# Substitutions in a minibinder against phosphoribosylamine--glycine ligase

The target is the ATP-grasp domain of phosphoribosylamine--glycine ligase from Thermotoga maritima.

Target sequence: KRFMKKYGIRTARFEVAETPEELREKIKKFSPPYVIKADGLARGKGVLILDSKEETIEKGSKLIIGELIKGVKGPVVIDEFLAGNELSAMAVVNGRNFVILPFVRDYKRLMDGDRGPNTGGMGSWGPVEIPSDTIKKIEELFDKTLWGVEKEGYAYRGFLYLGLMLHDGDPYILEYNVRLGDPETEVIVTLNPEGFVNAVLEGYR

Starting binder sequence: GNVYVYVDDKKNMVVVVFERPNGTYTFYILRREDGELHLKKIETTNPEEVLEKLIEEGEIDNPELFV

Computed backbone of the complex, before any changes:
Amino acid sequence: KRFMKKYGIRTARFEVAETPEELREKIKKFSPPYVIKADGLARGKGVLILDSKEETIEKGSKLIIGELIKGVKGPVVIDEFLAGNELSAMAVVNGRNFVILPFVRDYKRLMDGDRGPNTGGMGSWGPVEIPSDTIKKIEELFDKTLWGVEKEGYAYRGFLYLGLMLHDGDPYILEYNVRLGDPETEVIVTLNPEGFVNAVLEGYR
Amino acid sequence: GNVYVYVDDKKNMVVVVFERPNGTYTFYILRREDGELHLKKIETTNPEEVLEKLIEEGEIDNPELFV
């Protein structure tokens, strides 16, 4: 999150709280649902999403002082909750150059039961139609991210994954990963092999 | 499971290997030739044997691990 703020990358509004007193004060800037994340190496265990301000303060305070999750202690991040559609954006990266892989529907959303695996009426597995203006904004997120990586002194070559939330047509980065998602990649390869091969070969070069 | 991507630029080929939790591997071998895309799917417990066979048959010349 601090990287994104430093380089002007669109992400959800956030605050860092180092003490329970800071948490109680800074949580006032947010509305339910409240999202609290452990700052640092929590191995994915330090995320709370709660509807009650008081419960959030109680559990967030315990997270800060090391009394909620074994081995997790220290500052927490208070994130703004963004409603909208989740989208995975992946790109082949070579330094400042990137080629975005075809978009596909979020596999996790399909599994969460809006429609489950279809029988007779088959759920739609395929490229998601993304407005061109939204695609341009996603390209800007990649470009700013790679510019920031370059400014930190790194030359990166590989895959870059952006977990996005589309909120009123504006993409916000929820997370980064430097690997391809297993279910997403297999969907792309099987449903749009042409787009996948083109992007990988173009990005490799 | 881990995903590995190999590129043979000389052959316009991309090999994607999915490592499954049960110790099996799924290969998607994608090659563009004369404007056509060829896709081959292979499942194996011995991924090194699959790569050796592809090299022996001349389908891969110099694969480079990209990721």
């Amino acid at each position: 999150k601090r990287f994104m703020k430093k380089y002007g990358i669109r992400t959800a509004r956030f605050e860092v709280a180092e003490t329970p007193e800071e948490l109680r004060e800074k949580i006032k800037k947010f509305s339910p649902p409240y999202v609290i994340k452990a700052d640092g190496l929590a191995r994915g265990k330090g995320v709370l999403i709660l509807d009650s301000k008081e419960e959030t303060i109680e559990k967030g305070s315990k997270l800060i002082i090391g009394e909620l999750i074994k081995g997790v202690k220290g500052p927490v991040v208070i994130d703004e909750f963004l409603a909208g559609n989740e989208l995975s954006a992946m790109a082949v990266v070579n330094g400042r150059n990137f080629v975005i892989l075809p978009f596909v529907r979020d596999y996790k959303r399909l599994m969460d039961g809006d429609r489950g695996p279809n029988t007779g009426g088959m759920g739609s597995w395929g490229p998601v139609e993304i407005p061109s203006d939204t695609i341009k904004k996603i390209e800007e997120l990649f470009d700013k991210t790679l510019w920031g990586v370059e400014k930190e002194g790194y030359a990166y070559r590989g895959f870059l994954y952006l977990g996005l939330m589309l909120h009123d047509g504006d993409p916000y980065i929820l997370e980064y990963n430097v690997r391809l998602g297993d279910p997403e990649t297999e969907v792309i390869v099987t449903l749009n092999p042409e787009g996948f091969v083109n992007a990988v070969l173009e990005g490799y070069r | 499971g881990n995903v590995y991507v190999y590129v043979d630029d000389k052959k316009n080929m991309v090999v994607v290997v999915f490592e499954r939790p049960n110790g099996t591997y799924t290969f998607y071998i994608l090659r563009r030739e004369d404007g056509e895309l060829h896709l081959k799917k292979i499942e194996t417990t011995n991924p090194e044997e699959v790569l050796e066979k592809l090299i022996e048959e001349g389908e891969i010349d110099n694969p480079e691990l990209f990721v």

All structures and binding outcomes described here are computed predictions, not measurements.

## 1. V3Y/V5M/R32H

In the starting binder, which is the first parent, Val3 and Val5 of strand 1 rest against target Asp182 and Phe159, respectively. Binder Arg32, in strand 3, forms a salt bridge with target Glu194 and a hydrogen bond with Asn198.

The variant is about level with the parent by the score and is not kept. It cannot be placed reliably on the target, so the tie says little about which side chains these positions accept.

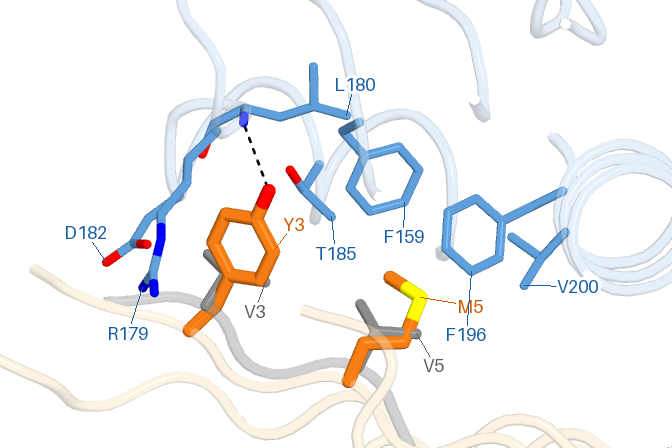
V3Y/V5M near target Phe159, Asp182 and Phe196, with old side chains in gray, new ones in orange and target residues in blue. Throughout, dashed lines are the polar contacts of just the one model drawn; the discussion ignores those that don't recur across predictions.

## 2. V7W/R32H

Binder Val7, in strand 1, lies against target Tyr204, and its replacement is paired with the same substitution of Arg32.

This variant is predicted to bind more weakly, and the parent stands. Its pose is uncertain. Tryptophan may be too bulky for the space beside Tyr204, although removing the arginine that pairs with target Glu194 could also contribute.

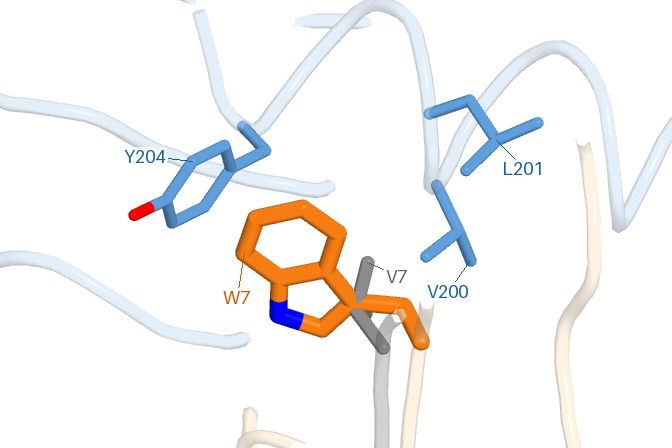
V7W with target Val200, Leu201 and Tyr204.

## 3. E64Q/F66E

Both substitutions fall in the binder's C-terminal loop. Glu64 hydrogen-bonds to target Tyr204, while the Phe66 ring sits among target Val92, Arg157, Gly158, Phe159 and Tyr204.

Predicted binding is essentially unchanged, and the parent is retained. Exchanging a well-packed ring for a carboxylate would ordinarily be costly, but the model gives no dependable arrangement from which to explain the tie.

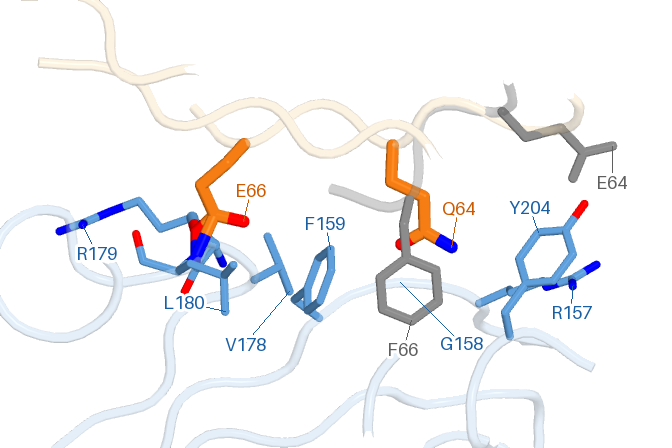
E64Q/F66E near target Arg157, Phe159 and Tyr204, with the old binder laid onto the new pose.

## 4. G1E/V7N

Gly1, at the binder's N terminus, only grazes target Asp182, and binder Val7 supplies a nonpolar contact with target Tyr204.

The variant is inferior by the score and is dropped. No trustworthy pose emerges. A polar amide plausibly suits the tyrosine ring less well than valine does, and the added glutamate might repel Asp182, but the two effects cannot be separated.

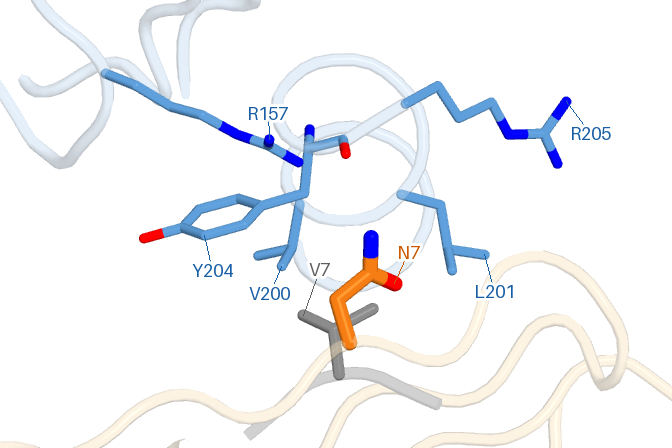
V7N with target Val200, Leu201, Tyr204 and Arg205.

## 5. D9I/V16M/L30Y

Binder Asp9, in a loop, contacts target Tyr204 and forms a salt bridge with Arg205. Val16 in binder strand 2 meets target Phe196, and Leu30 in strand 3 covers target Val189, Pro193 and Val197.

Weaker binding is predicted, so the parent remains. The new contacts cannot be assigned with confidence. Removal of the acidic partner for Arg205 and crowding of the hydrophobic surface by two larger side chains are both possible causes.

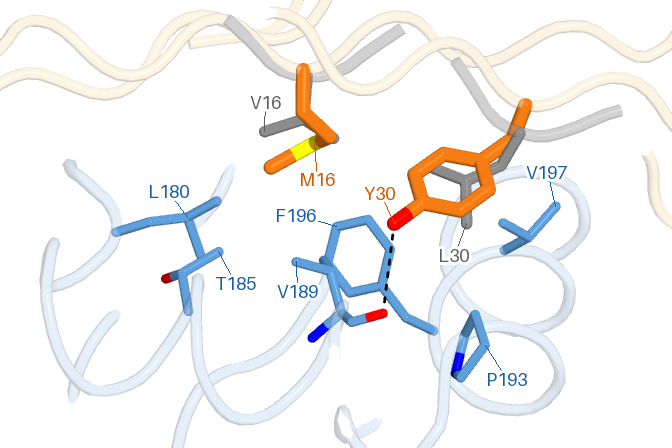
V16M/L30Y with target Val189, Pro193, Phe196 and Val197.

## 6. M13N/L37K

Binder Met13, in strand 2, makes marginal contact with target Leu201. Leu37, in binder strand 4, lies across target Pro193, Glu194 and Val197.

The score scarcely moves, and neither substitution is kept. Asn13 stays peripheral, while Lys37 keeps the Glu194 contact and trades the two nonpolar ones for a hydrogen bond to target Asn198. Binder Arg32 loses its salt bridge, and nearby packing shifts. These gains and losses may roughly cancel.

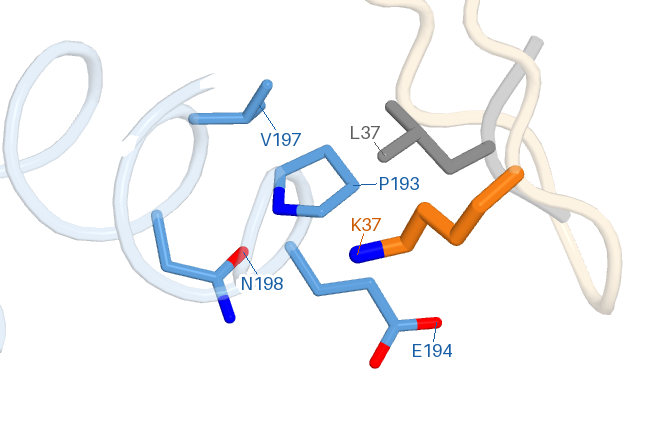
L37K with target Pro193, Glu194, Val197 and Asn198.

## 7. R32Y/V67N

Binder Arg32 makes polar contacts with target Glu194 and Asn198, and the binder's terminal Val67 touches target Phe159.

The variant is predicted to bind more tightly and becomes the parent. Tyr32 gives up the salt bridge but still hydrogen-bonds to Asn198 and now packs against target Val197. Asn67 remains on Phe159. Tyrosine, with both a ring and a hydroxyl, probably suits a helix face where nonpolar and polar residues adjoin, though its effect is not isolated from that of V67N.

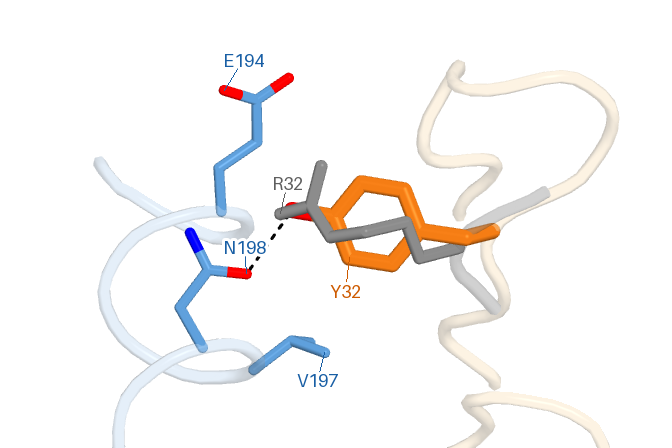
R32Y with target Glu194, Val197 and Asn198.

## 8. V3I/L39V

In the new parent, binder Val3 contacts target Leu180 and Asp182, while Leu39 of strand 4 only brushes target Val189 and Pro193.

This pair is superior by the score and is carried forward. Ile3 keeps both contacts and also reaches target Thr185, and Val39 settles against Pro193. Binder Leu30 shifts from Pro193 to target Phe196, and binder Phe18 leaves Asp182. Each substitution adds or removes just one carbon, which suggests that finer steric fit underlies the joint gain.

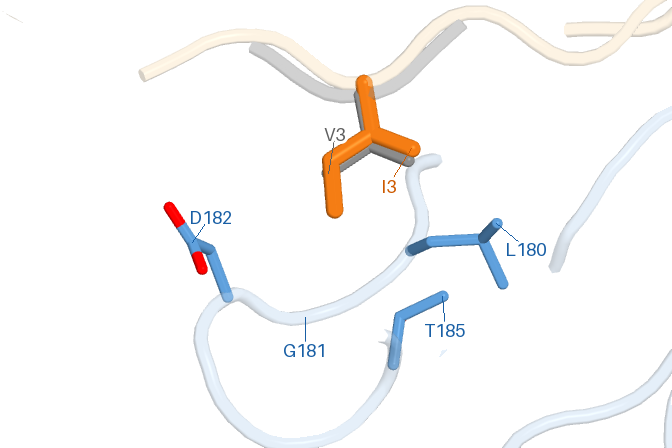
V3I with target Leu180, Gly181, Asp182 and Thr185.

## 9. V39K/I55K/F66L

Binder Val39 rests on target Pro193, and Ile55, in the binder's helix, has no persistent target contact. Binder Phe66 fills the site around target Phe159 and Tyr204.

The variant is predicted to bind about as tightly as the parent and is not adopted. Lys39 skims target Val189 and Thr190, and Leu66 retains only Phe159, which binder Asn67 also contacts. Binder Leu30 loses some packing. The broad reach of Phe66 thus appears dispensable, unless another change compensates.

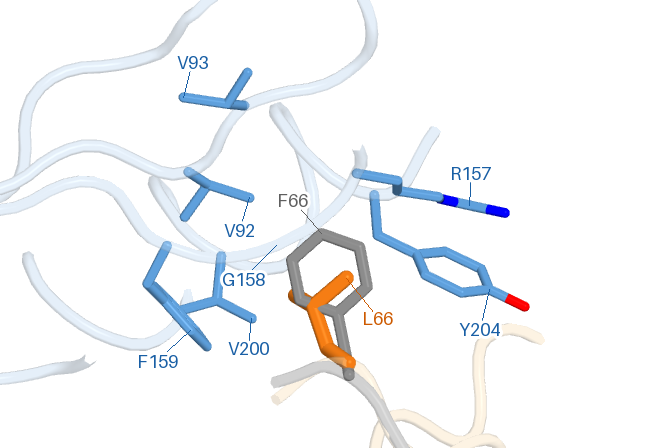
F66L with target Val92, Arg157, Gly158, Phe159 and Tyr204.

## 10. N12E/V39K/F66L

The same substitutions of Val39 and Phe66 now accompany one at binder Asn12, a strand 2 residue that hydrogen-bonds to target Arg205.

By the score the variant is slightly superior, and it becomes the parent. Glu12 loses the hydrogen bond and only lightly touches target Leu201 and Arg205, while the other contacts change as in variant 9. Loose attraction between glutamate and Arg205 may help, but the two variants also differ at binder position 55, so N12E cannot take sole credit.

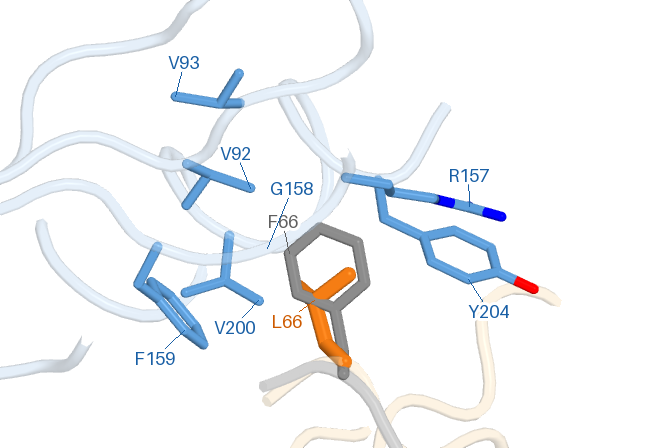
F66L beside target Val92, Arg157, Phe159 and Tyr204.

## 11. D9E/Y32I/K39N

Binder Asp9 pairs with target Arg205, Tyr32 engages target Val197 and Asn198, and Lys39 sits loosely by target Val189 and Thr190.

Predicted binding is slightly weaker, and the parent is kept. Glu9 preserves the salt bridge and Asn39 remains marginal. Ile32 still meets Val197 but lacks the hydrogen bond to Asn198, and binder Val14 and Leu37 both lose contact with Val197. A looser fit along this target helix may account for the small decline.

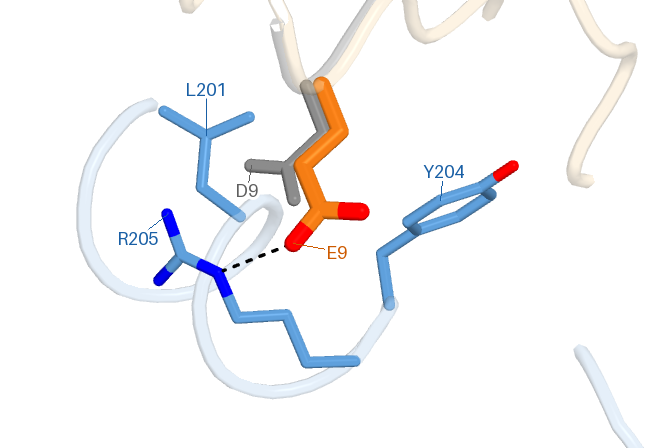
D9E with target Leu201, Tyr204 and Arg205.

## 12. D9A/L30M/L66F

Binder Asp9 contacts target Tyr204 and Arg205. In this parent, Leu30 packs only against target Val197, and Leu66 only against target Phe159.

The result is a near tie by the score, leaving the parent in place. Met30 extends to target Val189 and Phe196, and Phe66 recovers its former contacts. Binder Lys39 gains a hydrogen bond to the Val189 backbone, and binder Glu64 a salt bridge with target Arg157. Ala9 cannot pair with Arg205, which may offset these additions.

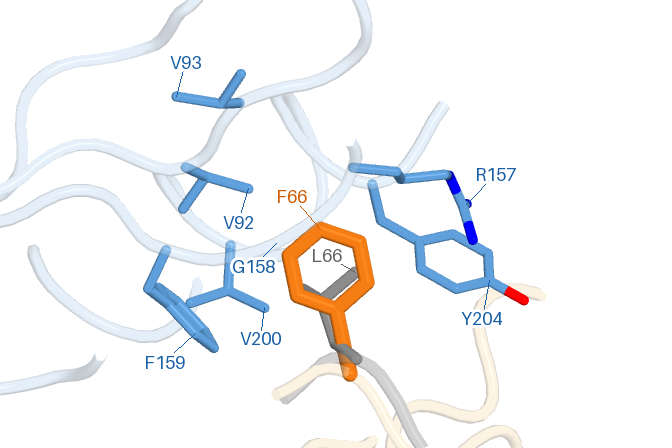
L66F with target Val92, Arg157, Gly158, Phe159 and Tyr204.

## 13. L30M/L66I

Binder Leu30, on target Val197, and Leu66, on target Phe159, are replaced with Asp9 left intact.

No appreciable change in binding is predicted, and the variant is set aside. Met30 again spans target Val189, Phe196 and Val197, and the polar contacts of binder Lys39 and Glu64 reappear. Ile66 adds target Gly158 and Tyr204, while binder Asn67 leaves Phe159. The contacts do not explain why this broader interface brings no gain.

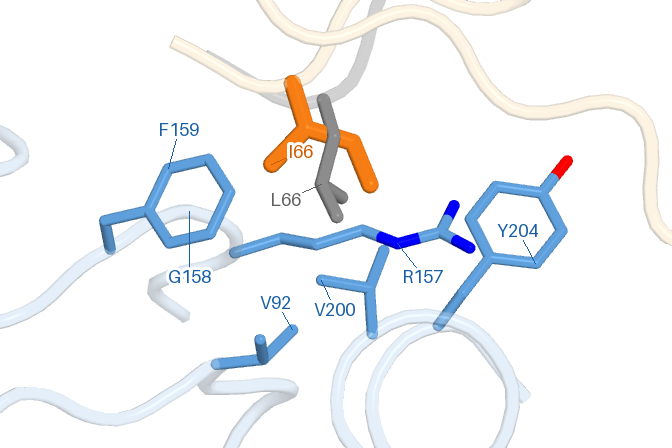
L66I with target Gly158, Phe159 and Tyr204.

## 14. V16Y/L37W

Binder Val16 faces target Phe196, and binder Leu37 covers Pro193, Glu194 and Val197 on the same target helix.

The variant is predicted to bind far more weakly and is discarded. It has no well-defined position on the target. Large aromatic side chains may hold the binder's sheet away from the helix, consistent with variant 5, which also enlarges Val16. Neither variant tests that position alone.

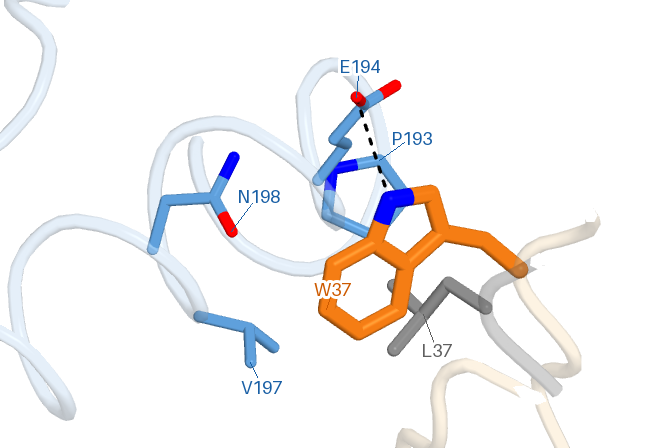
L37W with target Pro193, Glu194, Val197 and Asn198.

## 15. M13A/N22D/L30M

Binder Met13 grazes target Leu201, the binder's loop residue Asn22 has no lasting target contact, and Leu30 touches target Val197.

Slightly tighter binding is predicted, and all three substitutions pass into the parent. Met30 lies across target Val189, Pro193, Phe196 and Val197. Binder Lys39 bonds to the Val189 backbone and meets Pro193, and Glu64 pairs with target Arg157. Ala13 and Asp22 add no contacts. Flexible methionine seems to fit this nonpolar patch, but variants 12 and 13 carry it without benefit, so the peripheral substitutions may matter too.

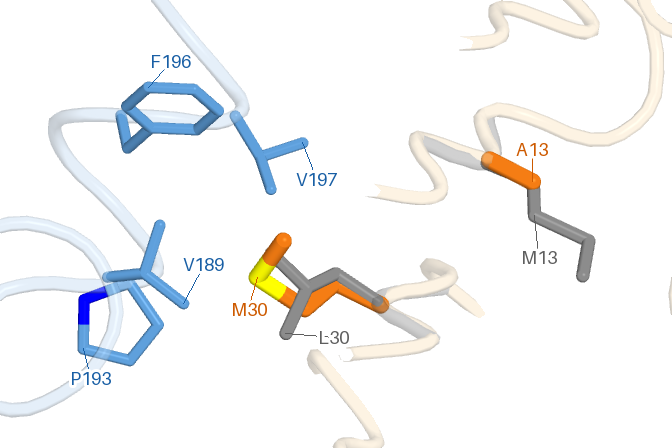
M13A/L30M with target Val189, Pro193, Phe196 and Val197.

## 16. I3F/R20K

Binder Ile3 contacts target Leu180, Asp182 and Thr185, and Arg20 in binder strand 2 forms a salt bridge with target Glu186.

The variant is far inferior by the score and is not kept. Phe3 touches the same residues, but Lys20 has no stable target contact. The binder's N terminus gains hydrogen bonds, while Glu64 loses its salt bridge. Lysine may lack the reach and hydrogen-bonding geometry that let arginine engage Glu186, though the bulk of Phe3 could also shift the binder.

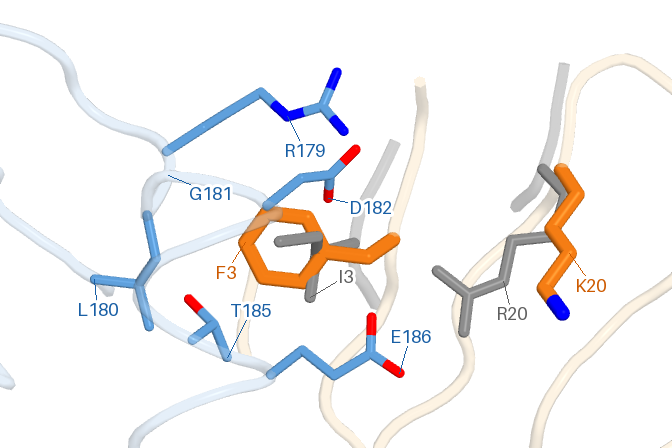
I3F/R20K with target Leu180, Asp182, Thr185 and Glu186.

## 17. V14I/K39L/L66E

Binder Val14, in strand 2, sits against target Val197, Val200 and Leu201. Lys39 engages the target's Val189 backbone and Pro193, and Leu66 touches target Phe159.

Much weaker binding is predicted, so the parent stands. Ile14 keeps the same partners, Leu39 loses the hydrogen bond, and Glu66 lies against target Phe159 and Tyr204. The salt bridge of binder Glu64 also disappears. A carboxylate is probably costly among these rings, yet Glu66 accompanies a tie in the poorly defined variant 3, so crowding by Ile14 may contribute.

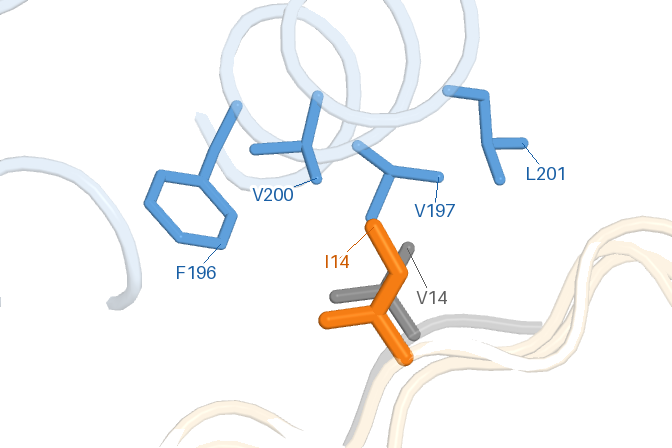
V14I with target Phe196, Val197, Val200 and Leu201.

## 18. K39V/N46D

Binder Lys39, which contacts target Val189 and Pro193, is replaced together with Asn46, a binder loop residue with no regular target contact.

The variant matches the parent closely by the score and is not adopted. Val39 keeps Pro193, and Asp46 stays out of the interface. The hydrogen bond to Val189 and the salt bridge from binder Glu64 to target Arg157 both vanish, suggesting that their loss alone does not explain variant 17.

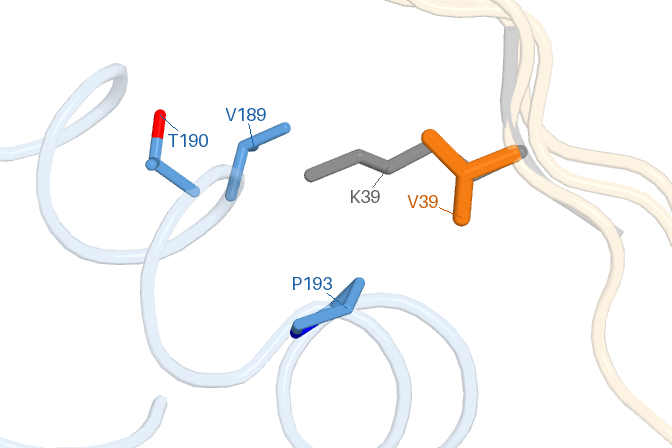
K39V with target Val189, Thr190 and Pro193.

## 19. D9Y/V14Y/F18A

Binder Asp9 pairs with target Arg205, Val14 fits against target Val197, Val200 and Leu201, and Phe18 of strand 2 covers target Thr185 and Glu186.

This variant is predicted to bind far more weakly and is dropped. Tyr9 loses the salt bridge, Tyr14 misses Val200, and Ala18 no longer reaches Thr185. Binder Val7 and Tyr32 also lose their contacts, suggesting that added bulk at position 14 displaces the sheet, although any of the three substitutions could be damaging.

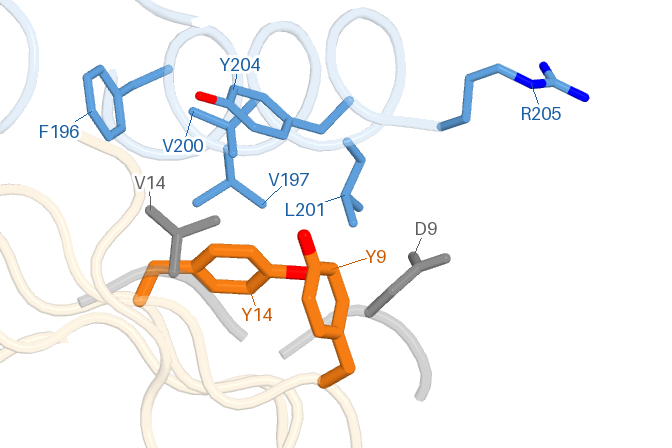
D9Y/V14Y with target Val197, Val200, Leu201, Tyr204 and Arg205.

## Final design and target preferences

The best design is variant 15, which carries V3I/N12E/M13A/N22D/L30M/R32Y/L39K/F66L/V67N relative to the start. It is predicted to bind far more tightly than the starting binder, and its interface is modelled with moderate confidence.

Final binder sequence: GNIYVYVDDKKEAVVVVFERPDGTYTFYIMRYEDGELHKKKIETTNPEEVLEKLIEEGEIDNPELLN

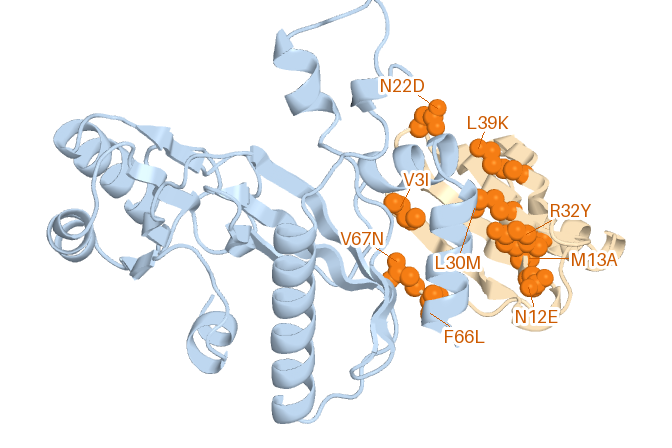
The final complex, with the target in pale blue, the binder in pale orange and side chains that differ from the start as orange spheres.

The predictions favor a binder sheet that lays modestly sized nonpolar side chains on the target surface from Val189 to Tyr204. On the binder, these are valines at 7, 14 and 16, methionine or leucine at 30, and leucine at 37. Binder Tyr32 adds packing on target Val197 and a hydrogen bond to Asn198. Binder Ile3, Phe18 and the untested Tyr28 cover the region around target Thr185 and Glu186, while Val5 and a nonpolar residue at 66 meet target Phe159.

The favored designs also keep salt bridges from binder Asp9 to target Arg205 and from binder Arg20 to target Glu186. Binder position 39 accepts valine or lysine, and position 66 leucine, isoleucine or phenylalanine, so extra contacts there need not improve predicted binding.

The predictions disfavor variants with large aromatics at binder positions 3, 7, 14, 16, 30 or 37, apart from the uninformative tie of variant 1. They also argue against shortening Phe18 or Arg20 and against combining Ile14 with Glu66. Each of these cautions rests on substitutions made in groups.